# Mutating a nanobody against a RelE/StbE family toxin

The target is an mRNA interferase toxin of the RelE/StbE family, from a type II toxin-antitoxin system. The binding site spans helices and a neighboring strand near its N terminus, mixing hydrophobic and charged side chains.

Target sequence: MNYKAQFSEEFLKIAKKLKEKDPELLKRLQSKVEEIIKQPEHYKPLRGQMKGLRRAHVGKFVIIFKVEEDTVKFVTFKHHNHAYK

Starting nanobody: DVQLVESGGGLVQAGGSLRLSCAASGFVFHIYNMYWGRQAPGKGREWVSGISGSDGSTAYASSVKGRFTISRDNAKNTLYLQMNNLKPEDTALYYCAKGPFYPDNLENVDGFEYWGQGTQVTVSS

This is the structural model for those sequences.
């Protein structure tokens, strides 16, 4: 299935900063974004207060996103210690 | 592997029109900014136009504004450049380039990581 993508302002700000601060992490983030778009339902939905969201790991960081109809909505990218607050 | 393949160039008289295509593969095309650039003989590369992956907004070099139109077809993974009212100074090798998936300046962009081999446009007077 061909999924559309939407990126939150927060997600895009983080990605833009990584270009200067950690371009290798940006490449890994970009690769994972593409993997998610190709098969977003591979990633299990979370429960509790994060109900309806999904996560994907990039090293010590996580991408938080959700899937609504034919769209993957990227919410944030954070160190795993901070992603659930 | 990222691949960008340009086509649609040729010889045209001044005042004429051409439509360039850039077939993209090896990446999720619709999320990325895409650009057209050109290189005239004996000169450096010049940014021509850009189109955003996020909202489809466009930008143009002042030398082509009002004459060229960038567009994309995300279902076909194809970038286009409609060139109208062509002038001899538009003679160049035209190439497309892949940009980032995040919002960035679309204008006067350089340092492209991935670009195609190009298609030649020659405008006779």
């Amino acid at each position: 299935m061909n999924y559309k993508a939407q990126f939150s302002e927060e997600f895009l700000k983080i990605a833009k900063k990584l270009k200067e601060k950690d371009p290798e992490l940006l490449k890994r983030l970009q690769s994972k974004v593409e993997e998610i778009i190709k098969q977003p339902e591979h990633y299990k939905p979370l429960r509790g207060q994060m109900k309806g969201l999904r996560r994907a790991h990039v090293g010590k960081f996580v991408i938080i996103f959700k899937v609504e109809e034919d769209t993957v909505k990227f919410v944030t990218f954070k160190h795993h210690n901070h992603a659930y607050k | 592997d990222v691949q960008l393949v340009e086509s649609g160039g040729g010889l045209v008289q001044a005042g004429g029109s051409l439509r360039l295509s850039c077939a993209a593969s090896g990446f999720v095309f619709h999320i990325y900014n895409m650009y057209w650039g050109r290189q005239a003989p004996g000169k450096g590369r010049e940014w021509v136009s850009g189109i955003s992956g996020s909202d489809g907004s466009t930008a143009y070099a002042s030398s082509v504004k009002g004459r060229f139109t960038i567009s994309r077809d995300n279902a076909k993974n194809t970038l286009y450049l409609q060139m109208n009212n062509l002038k001899p100074e538009d003679t160049a090798l035209y190439y497309c380039a892949k940009g980032p998936f995040y919002p960035d300046n679309l204008e006067n962009v350089d340092g492209f990581e991935y670009w195609g081999q190009g298609t030649q446009v020659t405008v006779s007077s």

Numbering runs sequentially along each chain, without an antibody scheme. Every structure and outcome here comes from computation, not from an experiment.

The starting binder is our first lead. In its CDR1 loop, Val28 and Tyr32 hydrogen-bond to target Glu34, while Ile31 rests against target Phe7 and Ile37. In CDR3, Phe101 meets target Phe7, Phe11, Ala15 and Gln30, and Asp104 forms a salt bridge with target Lys19.

## Phenylalanine 27 to histidine, tyrosine 102 to isoleucine

Modeling suggests that this mutant loses affinity relative to the current lead. Binder Tyr102 lies against target Ala15, Lys16, Lys19 and Leu26, but the smaller isoleucine reaches only Ala15 and Lys16. Binder position 27 trades a glancing contact with target Glu34 for packing against Lys38, and binder Val28 loses its backbone hydrogen bond. Either mutation could be responsible.

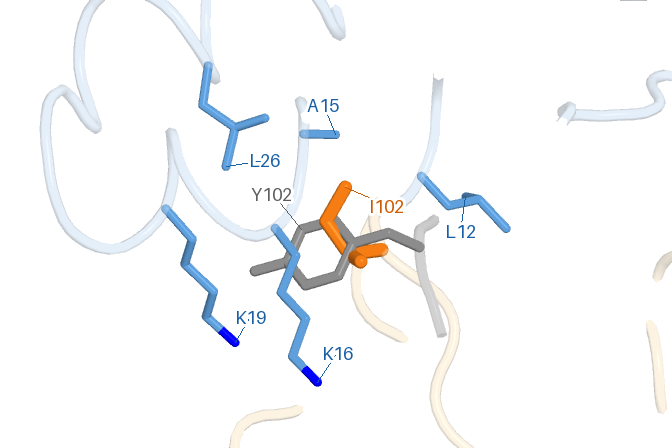
Tyrosine 102 to isoleucine near target Ala15, Lys16 and Lys19, with the old side chain gray, the new one orange and target residues blue. Each close-up shows one of several predicted models, with close polar atoms joined by dashes; the text counts only contacts that most of the models share.

## Phenylalanine 101 to leucine, proline 103 to glycine

Predicted affinity declines from the current lead. Binder Leu101 gains target Val33 and a backbone hydrogen bond to Gln30, but gives up Phe11 and Ala15. Glycine loses the proline's contact with target Leu12, and the salt bridge to Lys19 disappears too.

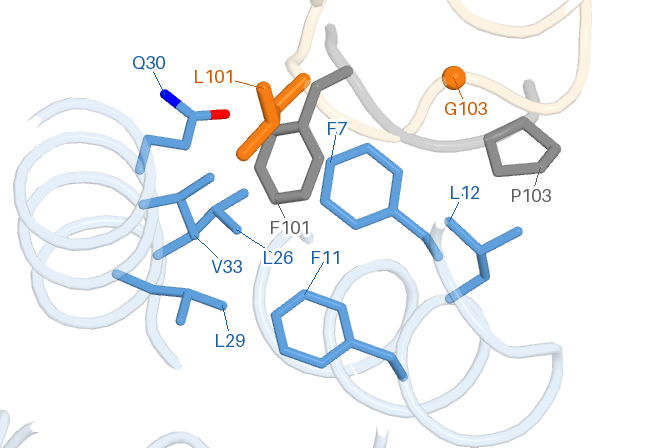
Phenylalanine 101 to leucine and proline 103 to glycine, beside target Phe7, Phe11 and Leu12.

## Valine 28 to arginine, tyrosine 102 to phenylalanine

The model suggests that this pair greatly loosens binding. It puts a long, positive side chain where valine meets target Glu34 and removes the hydroxyl from binder Tyr102. The mutant cannot be placed reliably, so its contacts are unknown.

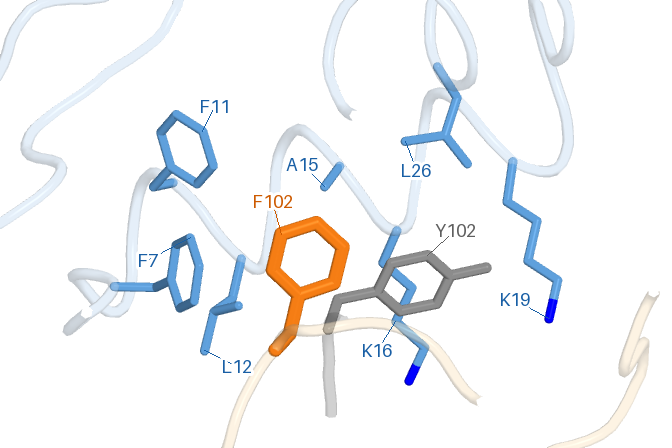
Tyrosine 102 to phenylalanine, with target Ala15, Lys16, Lys19 and Leu26.

## Valine 28 to asparagine, histidine 30 to tryptophan, proline 103 to phenylalanine

In predicted binding, the current lead has a large advantage. Its His30 hydrogen-bonds to the backbone of target Tyr3, and its Pro103 touches target Leu12. Bulkier rings may fit poorly there, but no trustworthy pose emerges to check this.

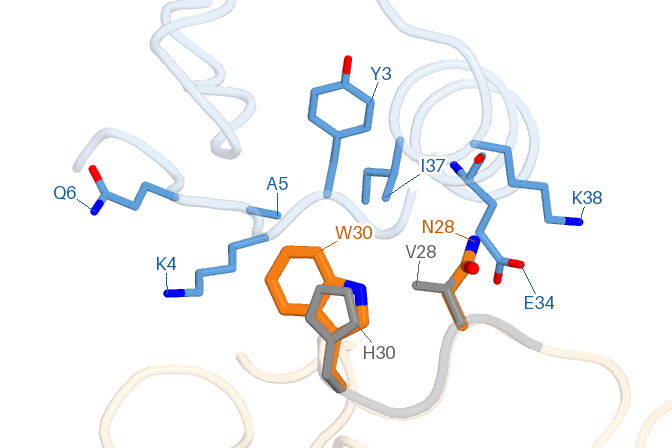
Histidine 30 to tryptophan and valine 28 to asparagine, overlaid on the lead's pose near target Tyr3 and Glu34.

## Valine 28 to threonine, aspartate 104 to phenylalanine

Modeling suggests that the binder loses much of its affinity. Threonine adds a hydroxyl near target Glu34, and phenylalanine cannot form the salt bridge to target Lys19. With the complex uncertain, neither can be singled out.

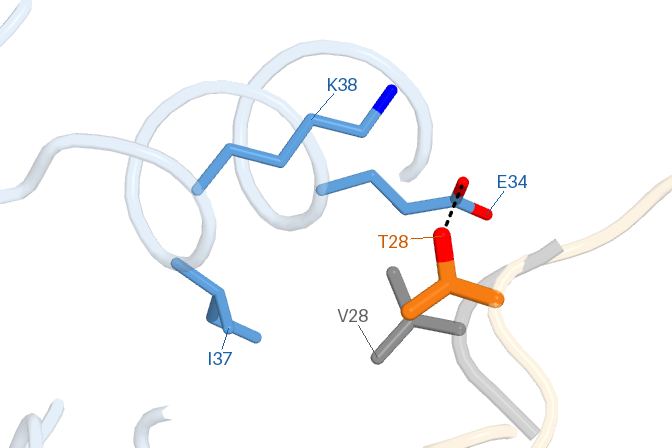
Valine 28 to threonine, beside target Glu34, Ile37 and Lys38.

## Phenylalanine 27 to methionine, tyrosine 32 to lysine

Computed affinity falls far below the current lead's. Binder Phe27 only grazes the target, whereas Tyr32 lies against target Gln30 and Glu34, making it the likelier loss. Lysine could in principle pair with that glutamate, but the model finds no convincing arrangement.

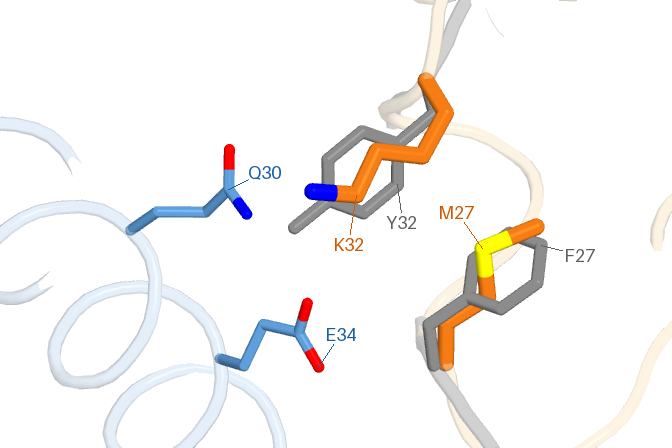
Tyrosine 32 to lysine and phenylalanine 27 to methionine, overlaid on the lead's pose near target Gln30 and Glu34.

## Proline 103 to glycine, aspartate 104 to phenylalanine

The modeled complex suggests that this pair tightens binding, and the mutant becomes the current lead. Binder Phe104 replaces the salt bridge with packing against target Ala15, Lys16 and Lys19; lysine's long hydrocarbon stem makes a good surface for a ring. Binder Gly103 exchanges proline's contact with target Leu12 for a backbone hydrogen bond to Lys16. Meanwhile, binder Tyr102 leaves target Ala15 for Phe7 and a hydrogen bond to the Ala5 backbone.

Each mutation has already appeared in a losing mutant, so context matters. Glycine's flexibility may let the loop rearrange around the new ring.

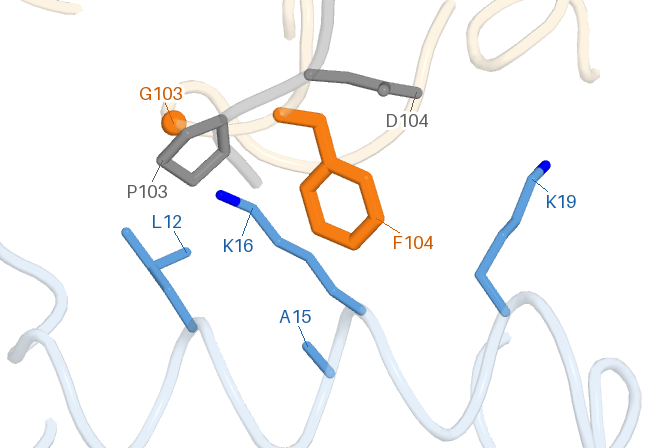
Aspartate 104 to phenylalanine and proline 103 to glycine, with target Ala15, Lys16 and Lys19.

## Tyrosine 32 to glutamine, phenylalanine 101 to tryptophan

Predicted binding strongly favors the current lead. Tryptophan keeps phenylalanine's partners, but binder Gln32 only brushes target Glu34, losing tyrosine's packing and hydrogen bond. The hydrogen bonds from binder Tyr102 and Gly103 also vanish, perhaps because the larger ring displaces the loop.

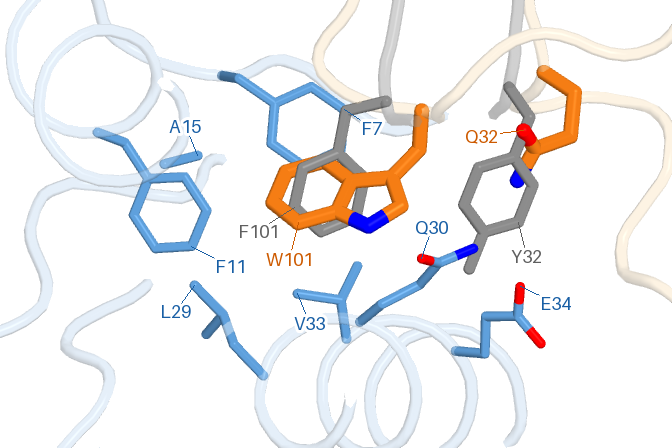
Phenylalanine 101 to tryptophan and tyrosine 32 to glutamine, near target Phe7, Phe11 and Glu34.

## Phenylalanine 101 to tyrosine, glycine 103 to alanine

Modeling suggests a large loss of affinity. Binder Tyr101 brings a hydroxyl into hydrophobic surroundings and loses target Ala15 and Leu29. Alanine lacks glycine's hydrogen bond to target Lys16, and binder Tyr102 slips back toward its earlier partners.

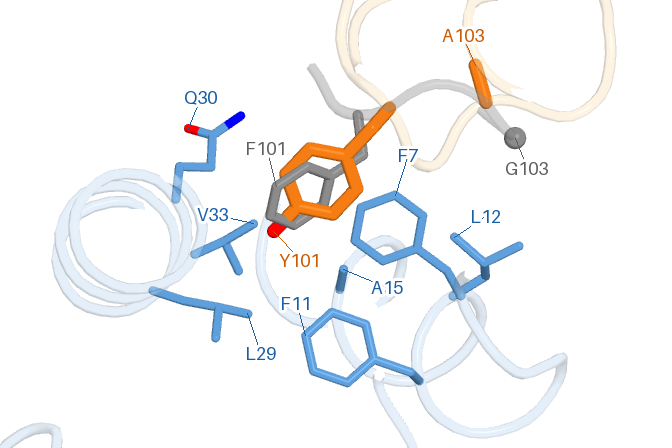
Phenylalanine 101 to tyrosine and glycine 103 to alanine, near target Phe11, Ala15 and Leu29.

## Tyrosine 32 to phenylalanine, glycine 103 to valine, aspartate 110 to alanine

Predicted affinity drops steeply from the current lead. The mutations remove a hydroxyl suited to bonding with target Glu34, restrict the backbone near Lys16 and delete a charge near Lys19. No dependable pose shows which matters.

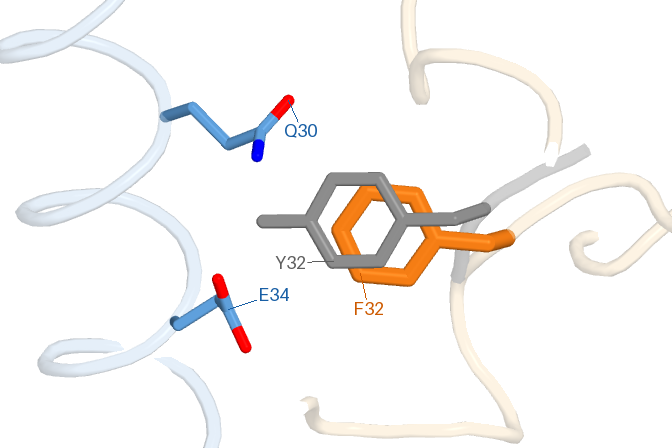
Tyrosine 32 to phenylalanine, beside target Gln30 and Glu34.

## Histidine 30 to asparagine, aspartate 110 to asparagine

The modeled complex suggests essentially unchanged binding, so the current lead stays. Binder Asn30 loses histidine's hydrogen bond to target Tyr3, which hints that this bond is dispensable. Binder position 110 skims target Lys19 with either side chain.

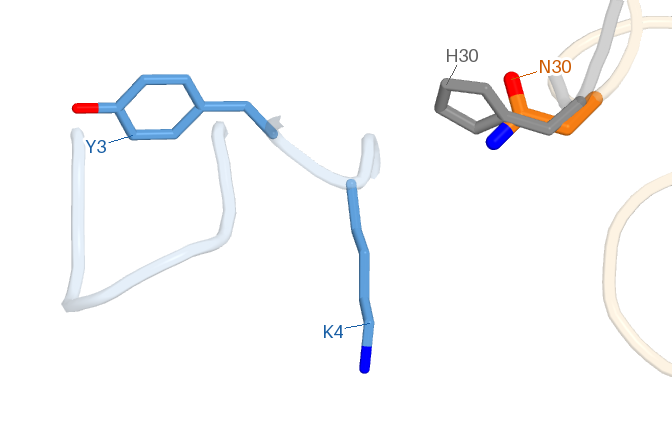
Histidine 30 to asparagine, beside target Tyr3 and Lys4.

## Histidine 30 to glutamate, glycine 111 to asparagine

The predicted binding advantage goes to the mutant, and both mutations carry forward. Binder Glu30 gives up the bond to target Tyr3, while Asn111 makes a faint contact with target Lys19 that glycine lacks. Binder Val28 gains packing against target Ile37. These small shifts do not clearly explain the improvement.

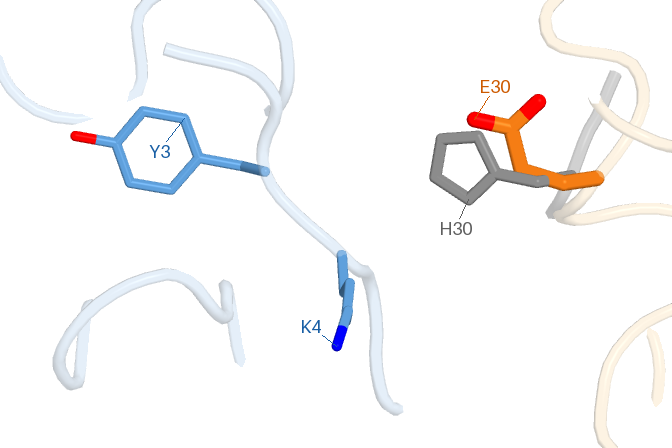
Histidine 30 to glutamate, beside target Tyr3 and Lys4.

## Serine 54 to glycine, phenylalanine 101 to isoleucine

Modeling suggests that the binder retains its affinity, and the current lead stands. Binder Ile101 keeps target Phe7, Phe11 and Gln30, exchanging Ala15, Leu29 and Val33 for Leu12. An aromatic ring is apparently not essential here. Binder position 54, in CDR2, makes no lasting contact either way.

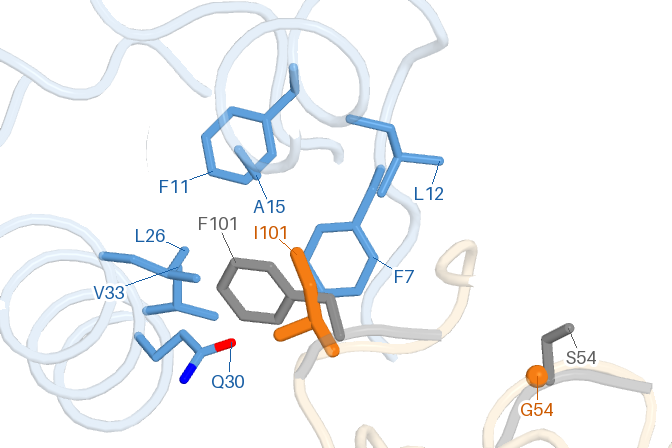
Phenylalanine 101 to isoleucine and serine 54 to glycine, with target Phe7, Phe11 and Leu12.

## Asparagine 105 to serine, asparagine 111 to aspartate

Computed affinity shows no real departure from the current lead, and neither mutation is kept. Binder position 105 stays off the interface. Despite its complementary charge, Asp111 only grazes target Lys19, as asparagine does. Binder Val28 loses target Ile37 at no evident cost.

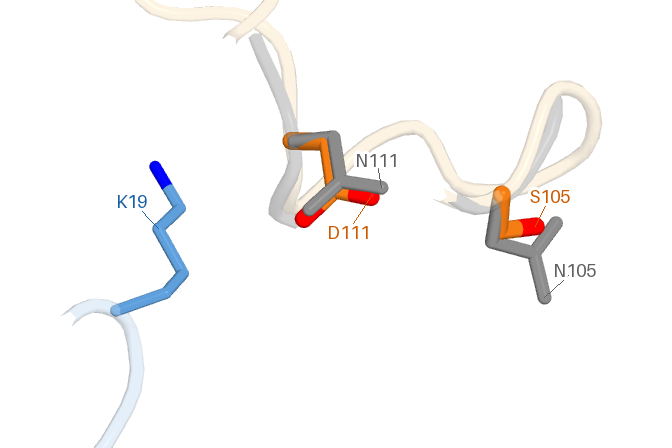
Asparagine 111 to aspartate and asparagine 105 to serine, with target Lys19.

## Glutamate 30 to arginine, serine 54 to lysine, asparagine 108 to glycine

The modeled complex suggests tighter binding, making this mutant the current lead. Unlike glutamate, binder Arg30 can donate side-chain hydrogen bonds, and it restores the link to the target's Tyr3 backbone. Binder Tyr114 also gains packing against target Lys27. Positions 54 and 108 hold no steady contact before or after, though they could contribute indirectly.

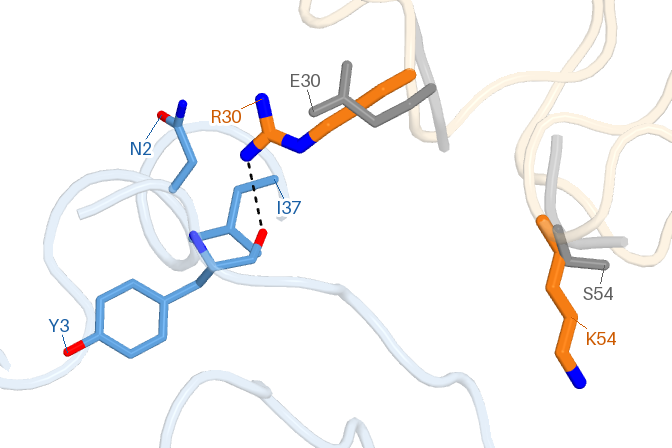
Glutamate 30 to arginine and serine 54 to lysine, with target Asn2, Tyr3 and Ile37.

## Phenylalanine 101 to aspartate, glycine 103 to serine

The current lead wins on predicted binding by a wide margin. Aspartate puts a charge where phenylalanine nestles among target Phe7, Phe11 and Val33, and serine replaces the glycine bonded to target Lys16. Burying a charge is probably costly, though no reliable structure confirms it.

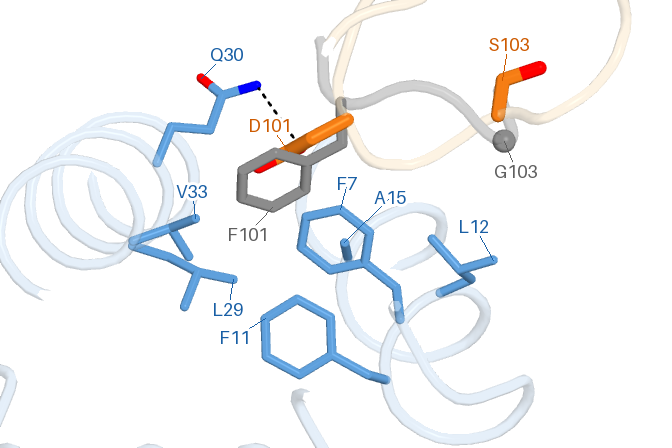
Phenylalanine 101 to aspartate and glycine 103 to serine, near target Phe7, Phe11 and Val33.

## What this target wants from a binder

The best design carries Arg30, Lys54, Gly103, Phe104, Gly108 and Asn111, and is predicted to bind far better than the starting nanobody.

Final sequence: DVQLVESGGGLVQAGGSLRLSCAASGFVFRIYNMYWGRQAPGKGREWVSGISGKDGSTAYASSVKGRFTISRDNAKNTLYLQMNNLKPEDTALYYCAKGPFYGFNLEGVDNFEYWGQGTQVTVSS

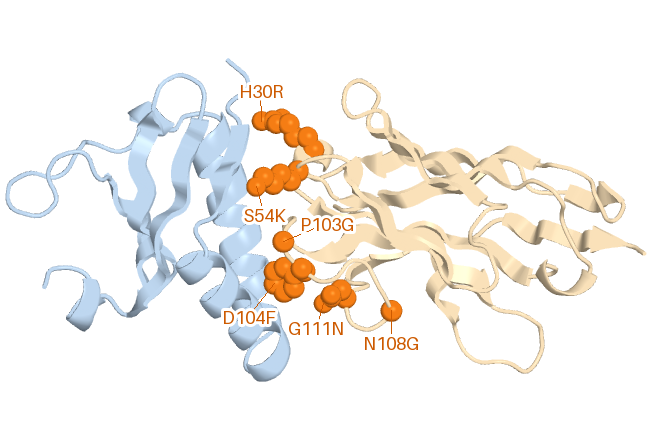
The final complex, with the target pale blue, the binder pale orange and side chains that differ from the start as orange spheres.

The predictions favor a hydrophobic side chain at binder position 101, facing target Phe7 and Phe11. Mutants suggest that isoleucine can stand in for phenylalanine, while those with leucine, tryptophan, tyrosine or aspartate fare worse, always alongside another mutation. Next door, the favored combination is flexible Gly103 with aromatic Phe104 against target Lys16 and Lys19, leaving binder Tyr102 to engage the target's strand.

In CDR1, the models favor keeping Val28 and Tyr32 against target Glu34, and Ile31 against target Ile37. Binder position 30 is more tolerant, with a hydrogen-bonding arginine in the best design. Avoid replacing binder Val28, Tyr32 or, once installed, Gly103: every mutant that does so is predicted to bind far worse, although none tests the change alone.